# Fitting a minibinder to an FHA domain-containing protein

The target is an FHA domain-containing protein, or possibly one domain of it, from a candidate division KSB1 bacterium. The site consists mostly of strands and their connecting loops, with a mix of aromatic, aliphatic and charged side chains.

Target sequence: MELLLTLKAKLYDGSILTMHAEDTPLTFKTATGKSKIALRNVVSMKNVSHVVTLRENLWANRFEIEIINGGKLIGVPKSPRAIHLCNNGAFYTRGGLQLWEIDWLEVERSHPKNFANC

The starting minibinder has 86 residues and three helices: QPTPIQRIANLIKTFQARAKALIDEAKDLFKNGGTPSNPDAAYAEDDDDDKPPLSKEEIRRRLRRAMKELIRFFLERLRRLIAELQ

Structure prediction before any mutation:
Amino acid sequence: MELLLTLKAKLYDGSILTMHAEDTPLTFKTATGKSKIALRNVVSMKNVSHVVTLRENLWANRFEIEIINGGKLIGVPKSPRAIHLCNNGAFYTRGGLQLWEIDWLEVERSHPKNFANC
Amino acid sequence: QPTPIQRIANLIKTFQARAKALIDEAKDLFKNGGTPSNPDAAYAEDDDDDKPPLSKEEIRRRLRRAMKELIRFFLERLRRLIAELQ
């Protein structure tokens, strides 16, 4: 069964875009340790602060992440740095939607009849 | 939806804020002997629970690397935005 993920994202340049994405497993550092969350299980991600740490060689956003089972957590992305997009040419950046560019993100799931993506 | 000029301005503003944050952390580390004054609680539970203080040389090296990476990301994004205008 094919799953289509549709993202609505506000970027730090102020634009709001709608795009289709691959189910990217995302690893976050949270207060309880590392959490791996598949994009298909994400409802939303909202930037709550900017994180810079030279001790970890890390420059990132801290997100509040809402999960489809109703849970919320706060975490900083560890890997990957980007969400892989369907038809990811030179549209944004090489390698997809960069997590550091996202002010907020909403994810919708669907199973279209004519599925020929990614 | 912002205009292309507004998008460029927003990117520059974001870059300036992120660059300032890197510089401010470096200043804090210099003042606090290579450790942060207010460690980020979300990172306090990293698998490495023994993190030695950074030397002044290491702080400078990491700041240069982080700034270079930040500049590269913003220039790549800015270049693409300008190309959309053409």

Everything said here about binding, structures and outcomes alike, is computed rather than measured. Each step tests substitutions against the baseline, the best design so far, and they carry forward only if the variant ranks better.

## Along the long helices

The first step is T14I in the binder's helix 1, where threonine rests against target Y12. The variant ranks about level with the baseline. Isoleucine meets the same tyrosine, so a larger, greasier side chain seems to add little.

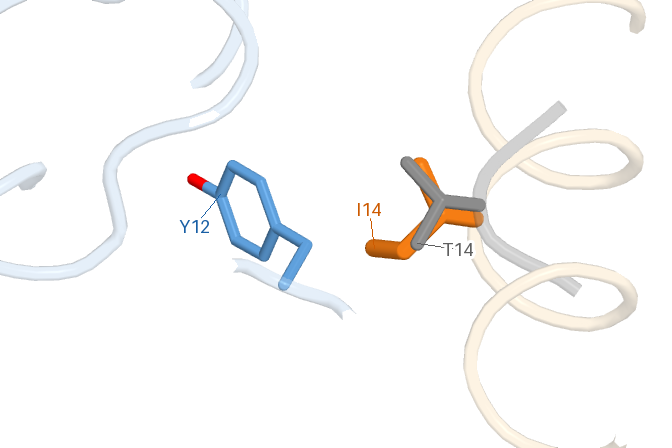
T14I beside target Y12, with the old side chain in gray, the new one in orange and the target in blue. Here and below, any dashes link polar atoms that lie close in one sampled model; the text counts only contacts that most of the models share.

In helix 3, E69V replaces a glutamate that only grazes target R81. Predicted affinity hardly moves. Valine does reach target W59, but this nonpolar contact brings no evident benefit.

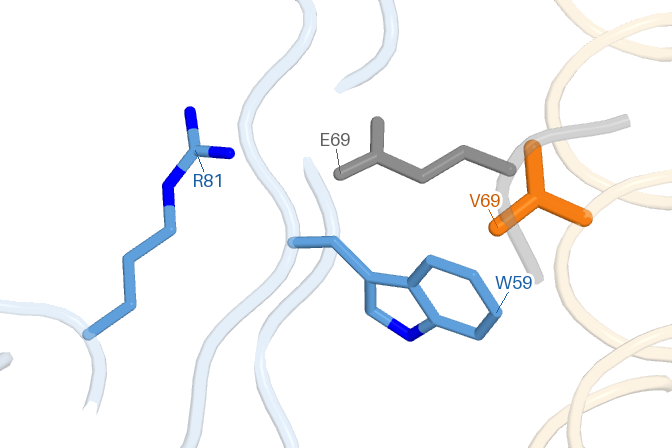
E69V with target W59 and R81.

Further along, R80F replaces an arginine that lies against target Y92 and T93 and hydrogen-bonds to the Y92 backbone. The ranking is essentially unchanged. Phenylalanine settles against target F91 instead, perhaps trading one interaction for another of similar worth.

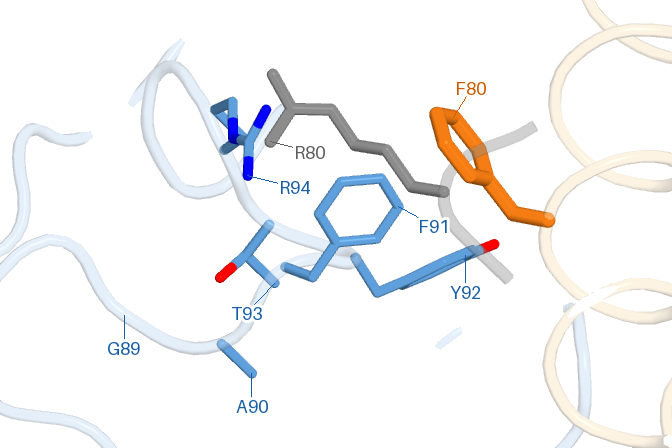
R80F with target F91, Y92 and T93.

Near the binder's N terminus, R7L removes an arginine that forms a salt bridge with target D13. This design ranks worse. Leucine touches target G14 and S15, while binder P2 loses those same contacts and binder Q1 loses its hydrogen bond to the target's I16 backbone. Both the missing charge pair and the disturbed terminus may contribute.

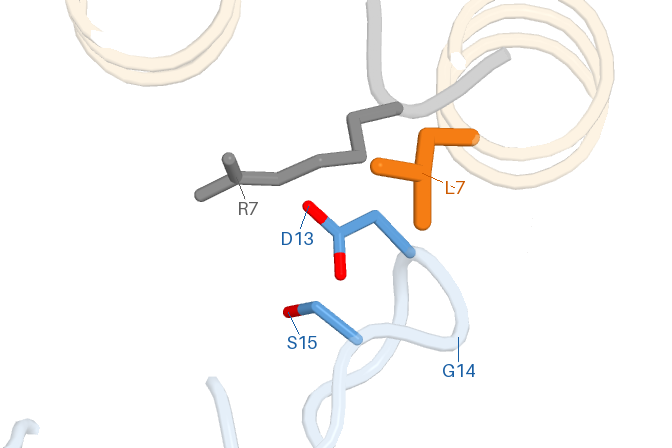
R7L with target D13, G14 and S15.

## Around the target's H50 to N61 stretch

E45L changes a binder loop residue that touches target A31 and hydrogen-bonds through its backbone to target K29. It ranks much like the baseline, which is still the starting design. Leucine lies against target K29 and E56, and binder D46 no longer sits near the like charge of E56, which may offset the lost bond.

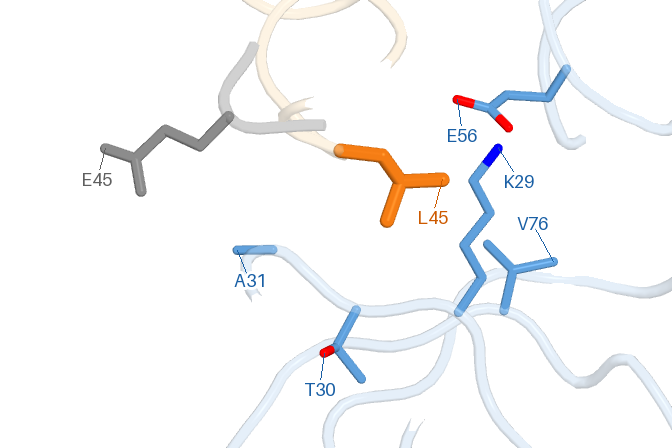
E45L with target K29, A31 and E56, with the old binder overlaid on the new pose.

Back in helix 1, E25N replaces a glutamate that runs along target V52, T53 and L54 and hydrogen-bonds to the backbone of the latter two. The substitution is expected to enhance affinity and joins the baseline.

Asparagine bonds to the backbone of target V52 and L54. Its amide can both donate and accept hydrogen bonds, which probably suits exposed backbone better than a carboxylate does. Elsewhere, binder L29 and Y43 gain contacts, while binder R18 loses a bond to target N61.

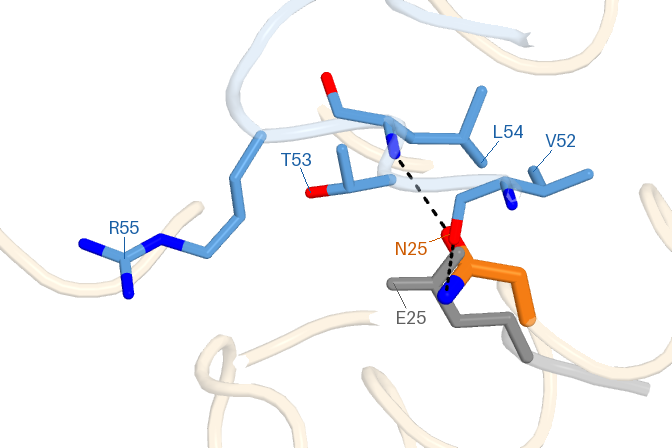
E25N with target V52, T53, L54 and R55.

The next step is R18Y/L22I. The arginine contacts target Y12, H50 and W100, hydrogen-bonding to H50 and the W100 backbone, and the leucine touches target V52. The pair ranks better, and both substitutions are kept.

Tyrosine nestles among target H50, W59, A60 and W100, with hydrogen bonds to H50, N61 and the backbone of A60 and W100. Isoleucine stays on target V52, now joined by binder A21. A ring with a polar tip plausibly suits these aromatic and polar surroundings, though neither substitution is tested alone.

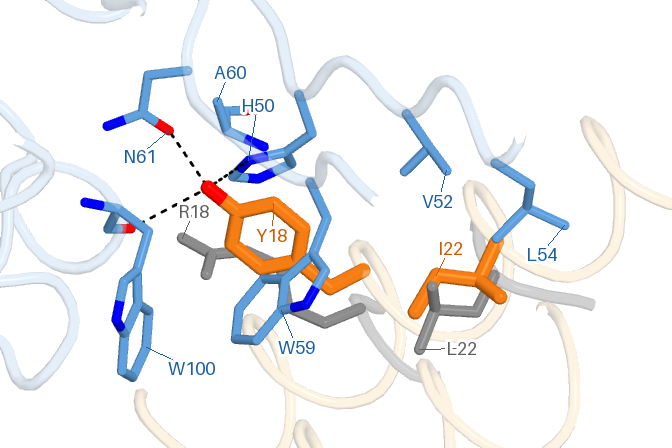
R18Y/L22I with target H50, V52, W59, A60, N61 and W100.

## Beside the target's D13 loop

R7T/L81R changes the arginine paired with target D13 and a helix 3 leucine that only brushes it. Together they are expected to reduce affinity. Threonine still touches D13, while the new arginine takes over the salt bridge and hydrogen-bonds to target S15. Taken with R7L, this suggests that the charge serves best at binder position 7, although L81R could have its own cost.

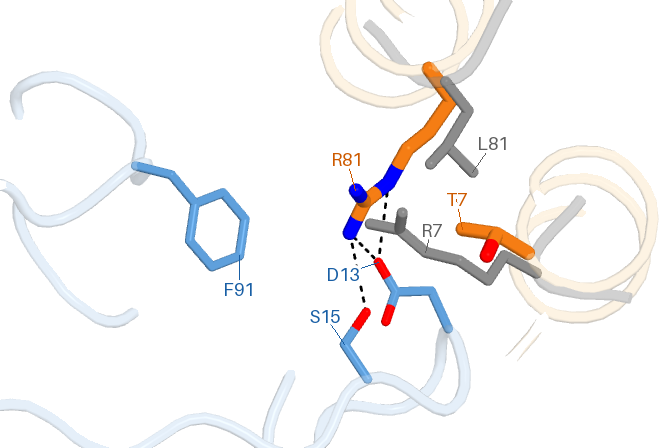
R7T/L81R with target D13, S15 and F91.

Q6E puts a negative charge on a binder position in marginal contact with target D13. The ranking holds steady. Glutamate stays just as peripheral, perhaps too distant for repulsion to matter.

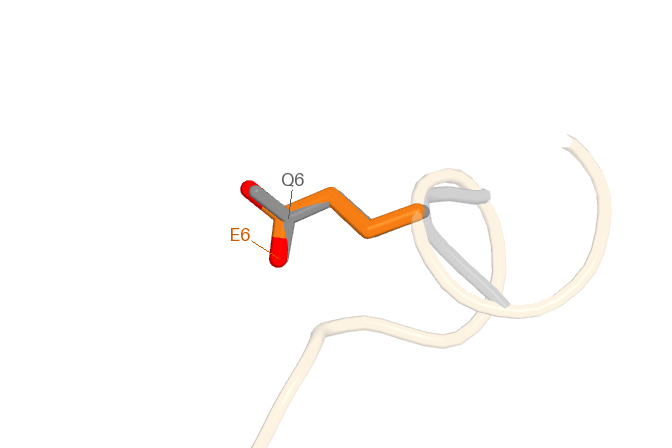
Q6E, with no target residue close enough to be drawn.

## Helix 2, the acidic loop and the flanking helices

T14V/Y43L alters the threonine on target Y12 and a tyrosine in helix 2. That tyrosine contacts target T30, A31, R62 and V76, and hydrogen-bonds to K29 and the backbone of A31 and I74. The result ranks better and becomes the baseline.

Valine keeps the Y12 contact, while leucine retains only the backbone bond to K29. The backbone of binder D40 gains a bond to target R62, and binder Y18 loses its bond to target A60. These contacts do not readily explain the gain, and neither substitution can be singled out.

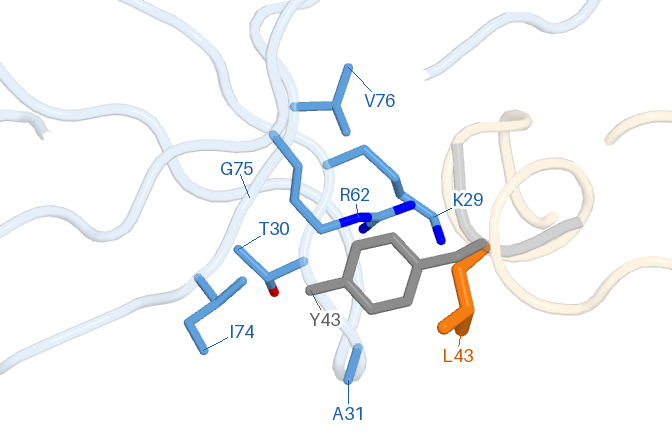
Y43L with target K29, T30, A31, R62 and V76.

A17L/E45L changes an alanine on target H50 and revisits the binder's loop. In this baseline, E45 hydrogen-bonds to target T53, forms a salt bridge with R55 and sits near E56, still holding K29 through its backbone. The variant ranks far worse.

Binder L17 still touches target H50, but binder Y18 loses its hydrogen bond there. Binder L45 only skims target T53 and E56, and neighbouring D46 loses its backbone bond to E56. E45L may cost more than it did earlier because the glutamate now has polar partners to lose, though A17L could share the blame.

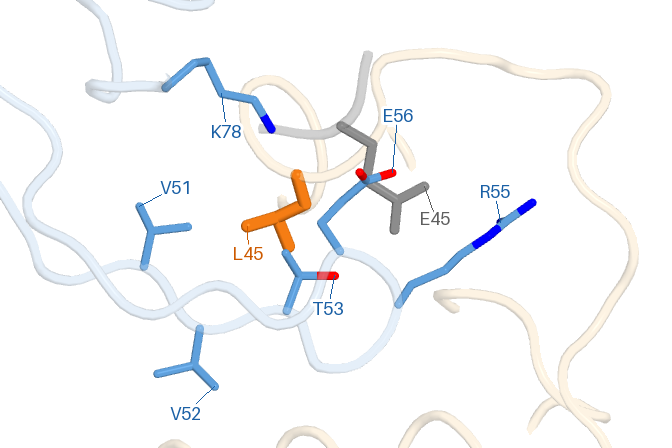
E45L with target T53, R55, E56 and K78.

In helix 3, R77K swaps an arginine paired with target E101. No real change in affinity is predicted. Lysine preserves the salt bridge, suggesting that either positive side chain will do.

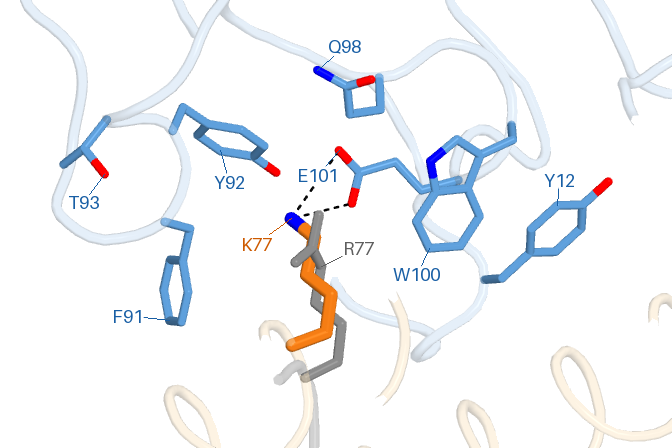
R77K with target Q98, W100 and E101.

Q6E/I23T changes the glutamine at the fringe of target D13 and a helix 1 isoleucine with no lasting target contact. This design roughly ties with the baseline. Neither new residue engages the target any further, which probably explains the indifference.

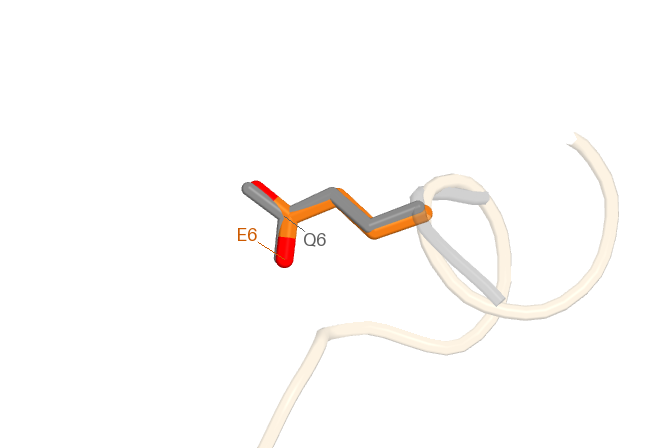
Q6E from the Q6E/I23T pair, with no target residue near enough to show.

E45M replaces only the loop glutamate that bonds to target T53 and R55. It is expected to reduce affinity sharply. Methionine keeps the backbone bond to target K29 and touches R55, but loses the salt bridge and the T53 bond. Binder D40 and D46 also lose backbone bonds, and new contacts from binder Y18 and L43 evidently fail to compensate. The carboxylate appears to anchor the loop in this baseline, a role it seems to lack in the starting design.

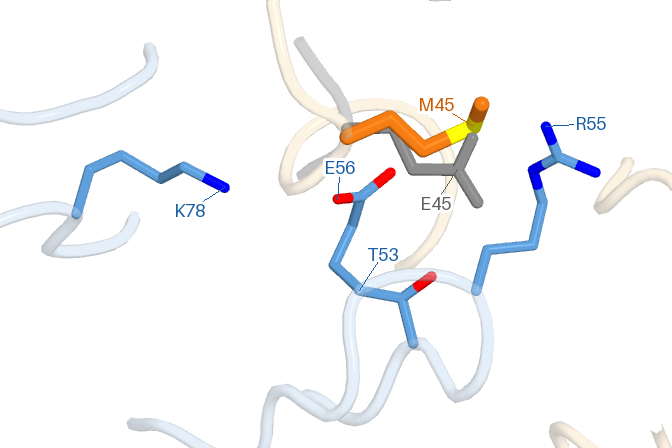
E45M with target T53, R55, E56 and K78.

D40E lengthens a helix 2 residue whose backbone bonds to target R62. It ranks about the same. Glutamate adds a salt bridge to R62, a hydrogen bond to target S49 and contact with V51, so a richer set of contacts need not mean a better design.

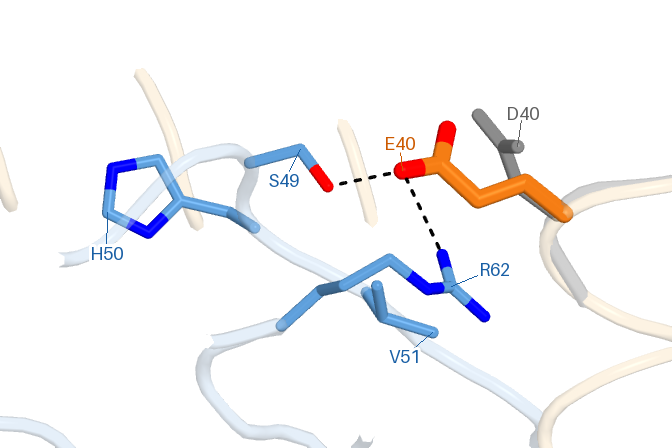
D40E with target S49, V51 and R62.

T35K changes a binder loop threonine that scarcely reaches target R55. Expected affinity stays about where it is. Lysine is equally marginal, and binder Y18 regains its bond to the target's A60 backbone without apparent benefit.

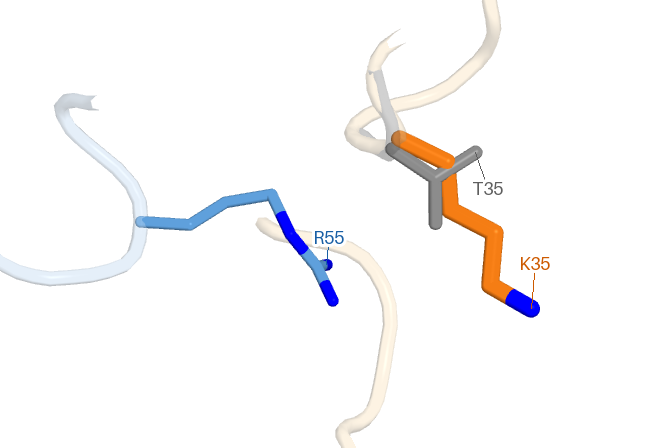
T35K with target R55.

## The whole interface

The best design carries T14V/R18Y/L22I/E25N/Y43L. It ranks far better than the start, and its interface is predicted with confidence.

Final sequence: QPTPIQRIANLIKVFQAYAKAIIDNAKDLFKNGGTPSNPDAALAEDDDDDKPPLSKEEIRRRLRRAMKELIRFFLERLRRLIAELQ

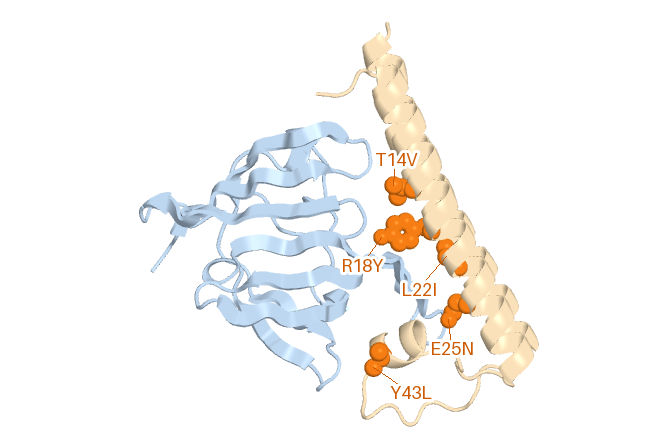
The final complex, with the target in pale blue, the binder in pale orange and side chains that differ from the start as orange spheres.

The predictions favor a helix 1 that combines packing with well-placed polar groups. That means arginine at position 7 for target D13, and asparagine at 25 for the backbone of target V52 and L54. Tyrosine at 18, among target H50, W59 and W100, is favored together with isoleucine at 22 on target V52. Valine at 14 and leucine at 43 are likewise supported only as a pair.

In the acidic loop, the predictions favor glutamate at 45 once it engages target T53 and R55. Helix 3 sets binder L70 and F73 against the target's tryptophans, and either arginine or lysine at 77 can pair with target E101.

The changes to avoid are removing the charge at binder position 7 and making an engaged position 45 nonpolar. The substitutions tried at binder positions 6, 23, 35, 40, 69 and 80 make little predicted difference. Such tolerance is worth rechecking whenever the baseline changes, because a residue's partners can change with it.